Side-chain changes in a minibinder against an S23 ribosomal protein

A cysteine sits at the end of a target helix, with a phenylalanine nearby and a polar loop just beyond it. It is a useful landmark on our target, an S23 ribosomal protein from Bacteroidota (the sequence may cover only one domain). The binder is an 82-residue minibinder. Every structure and binding outcome here is a computer prediction, with nothing measured.

Target sequence: MRDFKKYDIWQLRHSFTLEIYKITSLFPKEELYGLTSQIRRACSSIPTNISEGCGRNSDKEFNQFLNIALGSANETEYLLILAKDLQYLNNEIAEKQIEKINSIKSKIYKLKQVLV

Starting binder sequence: SFEFLRNKKARKLLIDLLAELLQMMKDDKKAGGYWTEKEMRVYQQLLSTYEEALQMAAADAGEDGDDAISEEEAQRRLARFQ

Predicted starting complex, target first:
């Protein structure tokens, strides 16, 4: 039996964007307007820029959008580490989200190397 | 026909990346999220590219060596996001 609601590891792996919204809702109120907004914007920029790149015909143009997406992934990672260090985010939860973002970064980086 | 899709190494890596991004966005919608018009367009573009990449990989079966994707496997992967 794998399906218990609060801490179901399957749910955490299932929705990276949703998980970002869930964990930012745990921040103190005074941080909701700054850090929460920054994390959500950086995270959503990743699929947005990949989508823009996929609409381009040339490898050069695609690679430029991959660079932007990689920058957004780096920003997301940094902001998650900051939230963890400020103790706004549980360490185990933060580390799992950082692991997911690093998986995305690795895939983007490998793709970029092939498109040179 | 996009250059990156004709590049077999890039296409293989892109398939894996797109699957992860599509899953991320699909899970957000299942959790009761509402997609904006922009988010819907992003999902459709990623899905369209994913479908094309899978179709090209299936057409190249046997030429891709260890990572060949059958047409049946391509359809199973695509159905997950349609």
């Amino acid at each position: 039996m794998r399906d218990f609601k609060k801490y179901d590891i399957w749910q955490l792996r299932h929705s990276f964007t949703l998980e970002i919204y869930k964990i930012t809702s745990l921040f103190p109120k005074e941080e909701l307007y700054g850090l929460t907004s920054q994390i959500r914007r950086a995270c959503s920029s990743i699929p947005t820029n990949i989508s823009e790149g996929c609409g381009r015909n040339s490898d050069k143009e695609f690679n430029q959008f991959l660079n932007i997406a990689l920058g957004s992934a780096n920003e997301t990672e940094y902001l998650l580490i900051l939230a963890k260090d400020l103790q706004y985010l549980n360490n185990e939860i933060a580390e799992k989200q950082i692991e997911k973002i690093n998986s995305i970064k690795s895939k983007i980086y490998k793709l970029k190397q092939v498109l040179v | 026909s996009f250059e990156f899709l004709r590049n077999k190494k890039a296409r293989k890596l892109l398939i894996d990346l797109l699957a992860e991004l599509l899953q991320m966005m699909k899970d957000d919608k299942k959790a009761g999220g509402y997609w904006t018009e922009k988010e819907m367009r992003v999902y459709q573009q990623l899905l369209s590219t994913y479908e094309e990449a899978l179709q090209m990989a299936a057409a190249d079966a046997g030429e891709d060596g260890d990572d060949a994707i059958s047409e049946e496997e391509a359809q199973r992967r695509l159905a997950r996001f349609q």

The binder's opening loop lies near that landmark, target Cys54, and its neighbour Phe62. Its first helix runs from target Val114 past Lys107 towards Leu18, and its second covers target Pro47 to Cys54. Each candidate carries a mutation in the parent, meaning the best binder so far, and is judged against it.

L13F, in the first helix, produces about the same predicted binding as the parent. Leucine and phenylalanine both rest against target Lys110, Leu111 and Val114, so this patch seems to accept a larger hydrophobic group without rewarding it. Leu13 stays.

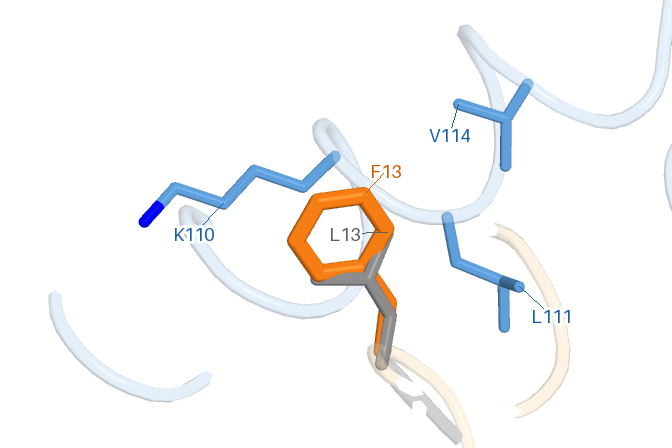
L13F beside target Lys110, Leu111 and Val114, with the old side chain gray, the new one orange and target residues blue. Only one of the repeated predictions is pictured each time, with dashes for its possible hydrogen bonds; the text counts only contacts that most of the models share.

If you make E20D, further along that helix, predicted binding goes up. Aspartate, one methylene shorter, keeps the salt bridge to target Lys107 but gives up glutamate's hydrogen bond to Ser103 and contact with Ile104. Binder Leu21 now touches target Ile104, and binder Met24 trades target Phe16 for Cys43. The helix may be settling differently, though these mixed gains and losses offer no clear cause. This candidate becomes the parent.

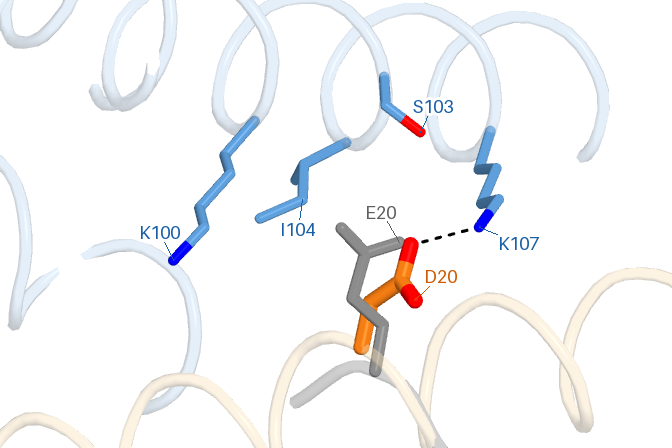
E20D with target Lys100, Ser103, Ile104 and Lys107.

F4M, in the opening loop, is predicted to give a far worse binder. Phe4 lies against target Cys54 and Phe62. Methionine keeps Phe62 and the backbone hydrogen bond to target Asp59, but exchanges Cys54 for Leu115, while binder Phe2 and Glu3 lose their contacts with target Asn57. The rigid ring may position the loop in a way a flexible chain cannot. Phe4 is retained.

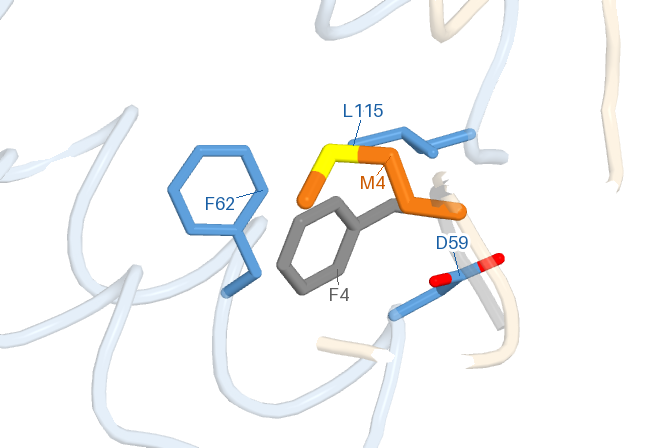
F4M with target Asp59, Phe62 and Leu115, the old binder overlaid on the new pose.

L13Q, compared with the parent, produces looser predicted binding. Glutamine still reaches target Lys110 and Leu111 but loses Val114, and a new hydrogen bond from binder Asn7 to that valine's backbone does not compensate. A polar amide probably suits this greasy patch less well than leucine or phenylalanine. The mutation is dropped.

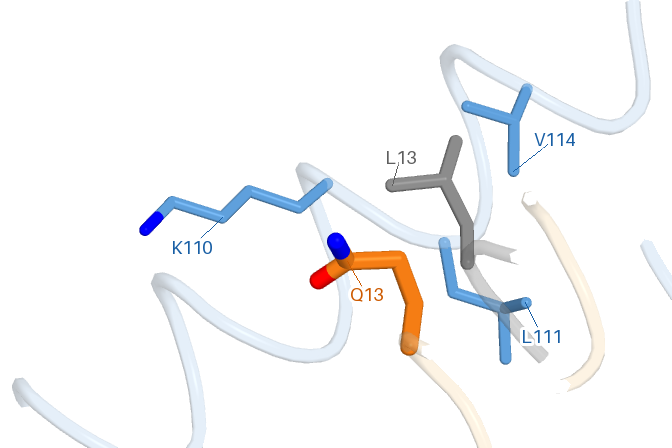
L13Q beside target Lys110, Leu111 and Val114.

If you make L17G, in the middle of the first helix, predicted binding falls sharply. Leu17 nestles against target Ile50, Lys107 and Ile108, whereas glycine makes no lasting contact, and the binder's opening loop also loses contacts with target Arg56 and Asn57. Glycine both removes hydrophobic surface and tends to destabilize helices, and either could contribute. The parent keeps Leu17.

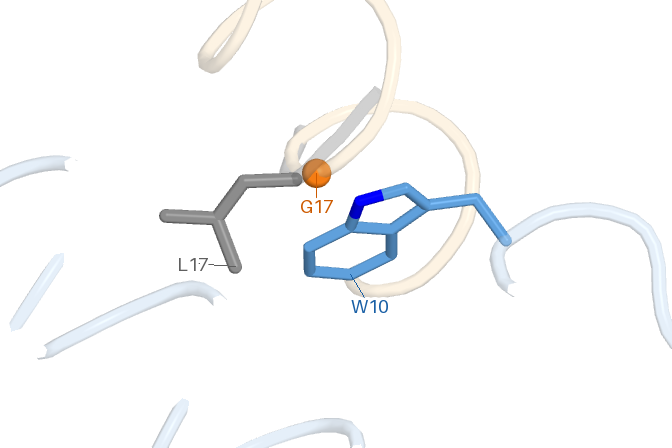
L17G with target Trp10, the old binder overlaid on the new pose.

F2P, near the binder's amino terminus, is predicted to give a better binder. Phenylalanine touches target Gly55, Arg56 and Asn57, and proline only Asn57, although binder Glu3 gains a contact with target Ser58. Proline restricts its own backbone, so it may hold the loop in a favorable shape despite covering less surface. Pro2 is carried forward alongside Asp20.

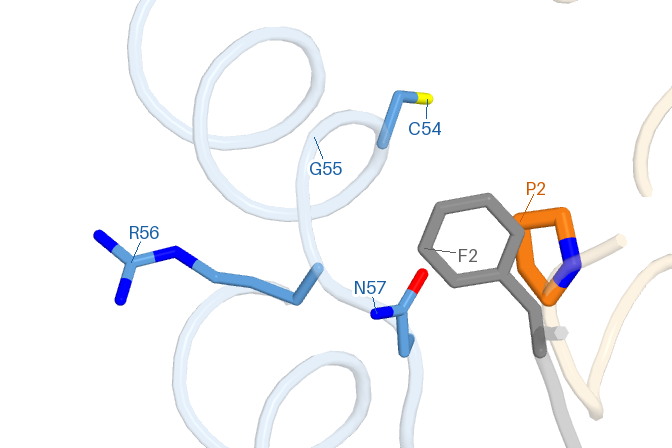
F2P near target Cys54, Gly55, Arg56 and Asn57.

F4V produces looser modelled binding than this new parent. Like methionine, valine keeps the backbone bond to target Asp59 and touches Phe62 and Leu115, but misses Cys54. Binder Pro2 also comes away from target Asn57. Two different hydrophobic replacements now fall short, suggesting that the ring's shape and reach matter. Phe4 remains.

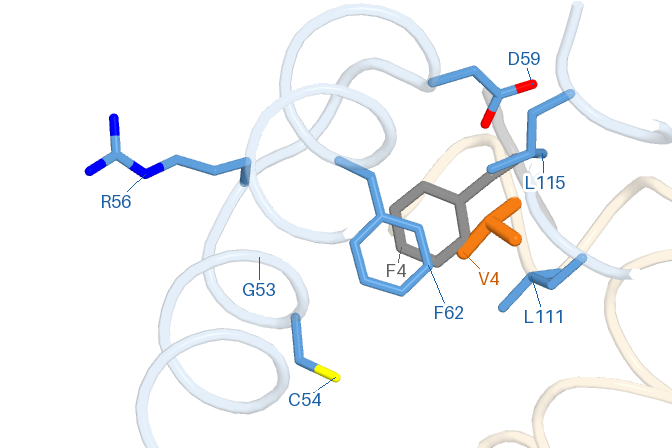
F4V among target Cys54, Asp59, Phe62 and Leu115.

If you make E3A, in the same loop, expected binding goes down. Glu3 sits close to target Asp59, so you might expect removing its negative charge to help. But it also hydrogen-bonds to that residue's backbone and leans on both Ser58 and Asp59. Alanine keeps only the backbone-to-backbone bond with target Asn57. The lost contacts apparently outweigh any relief from repulsion, and Glu3 stays.

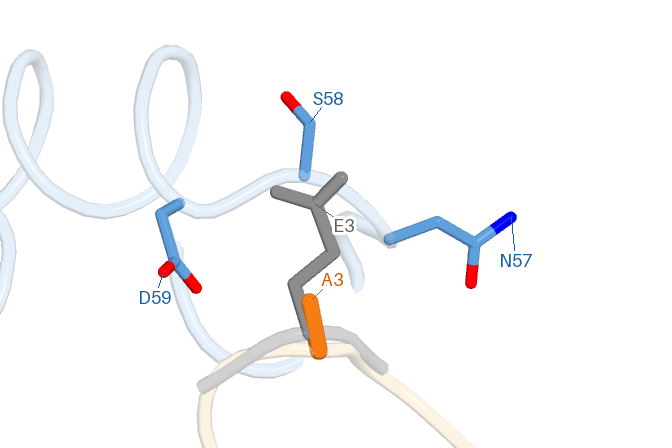
E3A beside target Asn57, Ser58 and Asp59.

V42L, in the second helix, is computed to be a much worse binder. Valine fits against target Pro47, Thr48 and Ser51, and leucine loses Ser51. Binder Gln45 swaps its packing against that serine for a hydrogen bond, and binder Met24 leaves target Pro47. The longer side chain may wedge closely packed helices apart. The parent is unchanged.

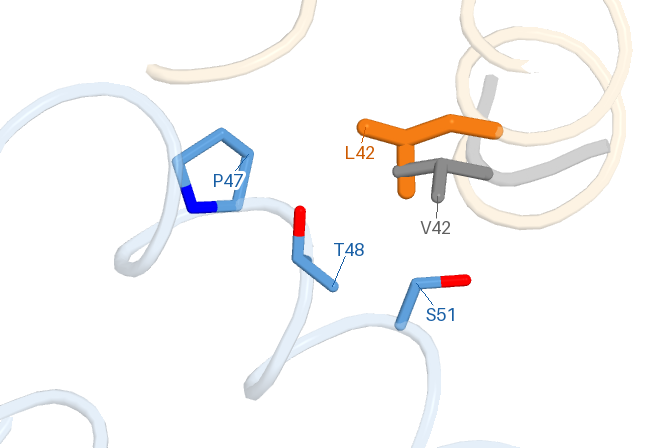
V42L against target Pro47, Thr48 and Ser51.

A10D, early in the first helix, produces far looser predicted binding than the parent. Alanine only grazes target Leu111, Val114 and Leu115. Aspartate presses on Val114, while the binder's opening loop loses contacts with target Asn57 and Ser58. The likely cost is stripping water from a charge placed among hydrophobic groups, so even a lightly touching position can be restrictive. Ala10 is kept.

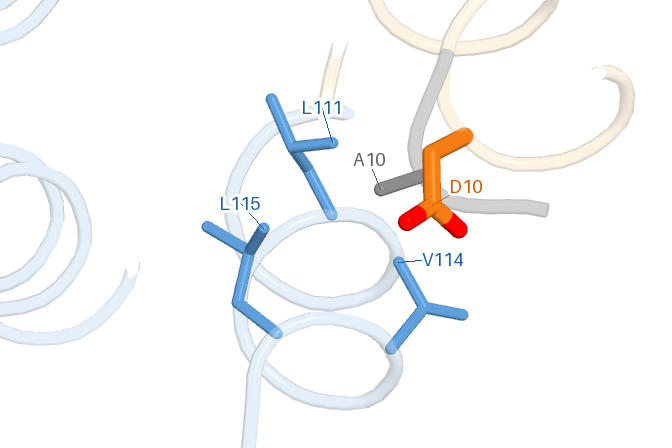
A10D facing target Leu111, Val114 and Leu115.

If you make D20W, predicted binding stays about level. Tryptophan still lies against target Lys107 but cannot form aspartate's salt bridge. Binder Asp16, one helical turn away, pairs with the lysine instead, which may explain why so drastic a substitution is tolerated. Asp20 stays in the parent.

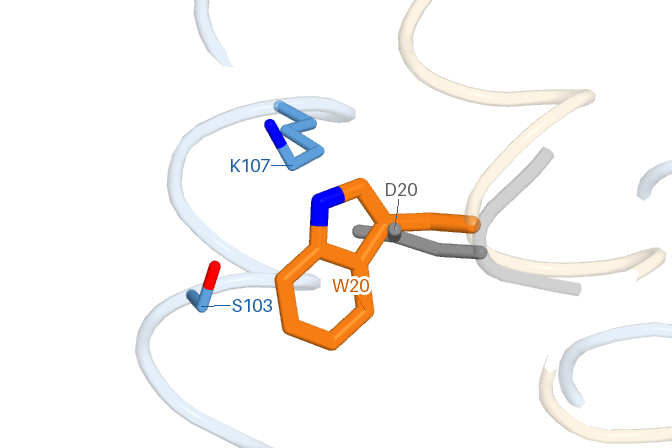
D20W with target Ser103 and Lys107.

L14V, in the first helix, is predicted to be a neutral change. Valine keeps leucine's contacts with target Phe62 and Leu111, and binder Leu18 gains one with target Cys54. A smaller hydrophobic side chain seems sufficient, but offers no advantage, so Leu14 remains.

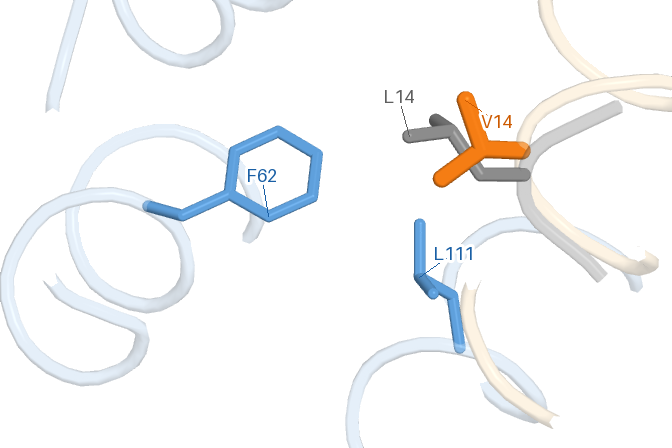
L14V beside target Phe62 and Leu111.

K9R, near the start of that helix, produces modelled binding equivalent to the parent's. Both side chains are long and positively charged, and both rest on target Val114, so arginine's extra hydrogen-bonding capacity appears to go unused. Lys9 is retained.

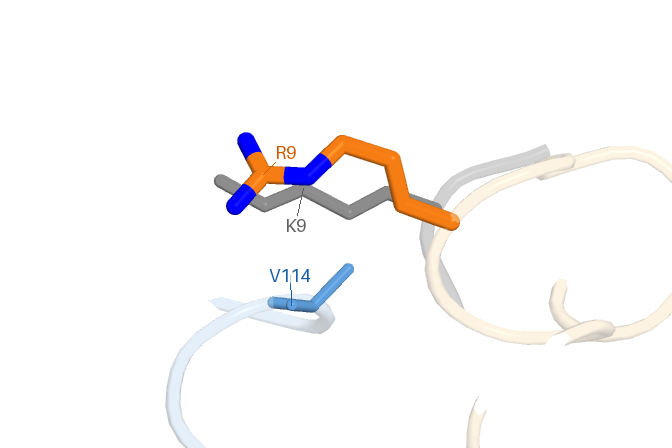
K9R next to target Val114.

If you make L17S, predicted binding drops steeply. In this parent Leu17 contacts target Lys107 and Ile108, whereas serine merely brushes the lysine. Binder Leu14 also loses target Leu111. Together with the glycine result, this suggests that the position needs hydrophobic bulk. Leu17 stays.

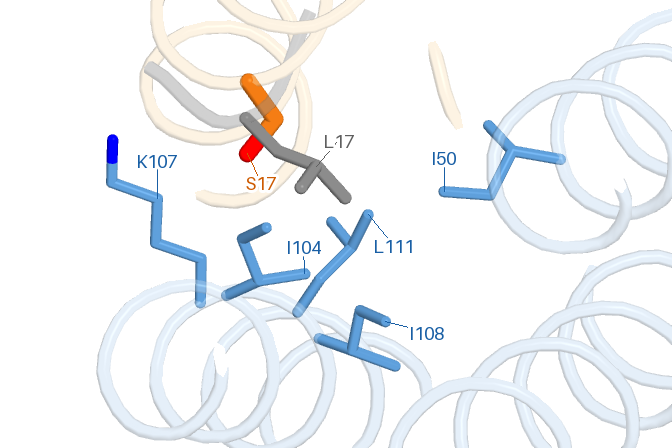
L17S among target Ile50, Ile104, Lys107, Ile108 and Leu111.

G32R, at the far end of the first helix, is predicted to make a better binder. Glycine has no stable contact, while arginine both lies against target Tyr21 and hydrogen-bonds to it. Binder Asp28 now does the same, and binder Asp27 reaches target Thr17, although binder Met24 and Val42 lose target Pro47. Tyrosine offers a ring for packing and a hydroxyl for hydrogen bonding, so extending the interface to it plausibly explains the gain. This candidate becomes the parent.

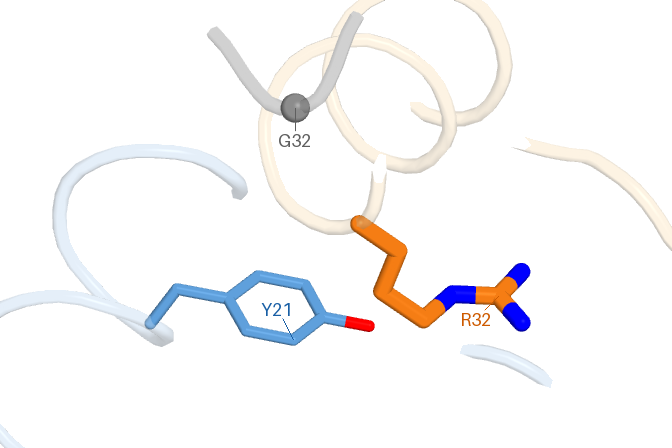
G32R beside target Tyr21.

K38A, in the second helix, produces essentially unchanged predicted binding. Lysine only skims target Thr48 and alanine makes no regular contact, so there seems little to lose. The parent keeps Lys38.

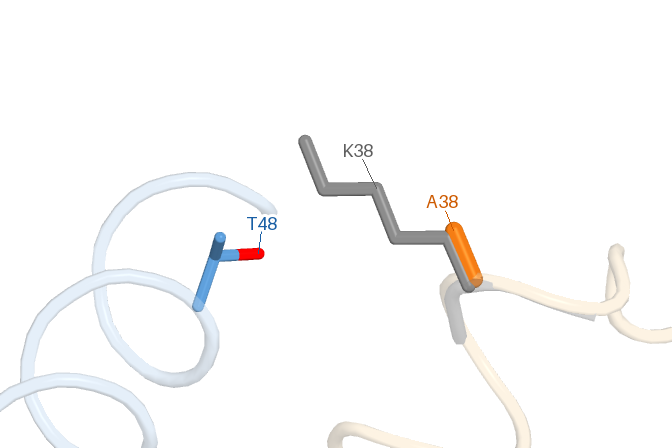
K38A near target Thr48.

The best design overall is F2P/E20D/G32R. It is predicted to bind far better than the starting binder, and its interface is modelled with confidence.

Final binder sequence: SPEFLRNKKARKLLIDLLADLLQMMKDDKKARGYWTEKEMRVYQQLLSTYEEALQMAAADAGEDGDDAISEEEAQRRLARFQ

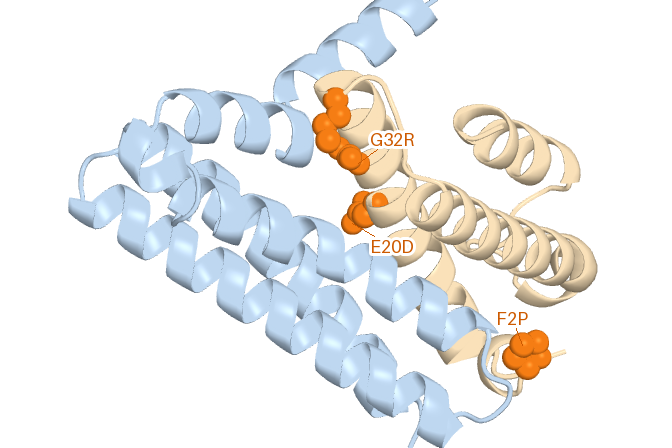
The whole final complex, with the target pale blue, the binder pale orange and the F2P/E20D/G32R side chains as orange spheres.

For this target, the predictions favor a hydrophobic helical face with well-placed contacts at both ends. Binder Leu17 supplies bulk against target Ile50, Lys107 and Ile108. Binder position 13 takes leucine or phenylalanine, and position 14 leucine or valine, both against target Leu111. On the second helix, compact Val42 suits the surface at target Thr48 and Ser51.

At one end, the favored binder loop has Pro2, Glu3 bonding to the target's backbone, and the Phe4 ring spanning target Cys54 and Phe62. At the other, binder Arg32 and Asp28 engage target Tyr21. Between them, aspartate at binder position 20 does better than glutamate beside target Lys107, though tryptophan does about as well as aspartate. Binder positions 9 and 38 tolerate the changes tried.

In the binder, the predictions argue against glycine or serine at 17, a negative charge at 10, leucine at 42 and methionine at 4, all of which carry large penalties. Valine at 4, glutamine at 13 and alanine at 3 cost less, but are also best avoided.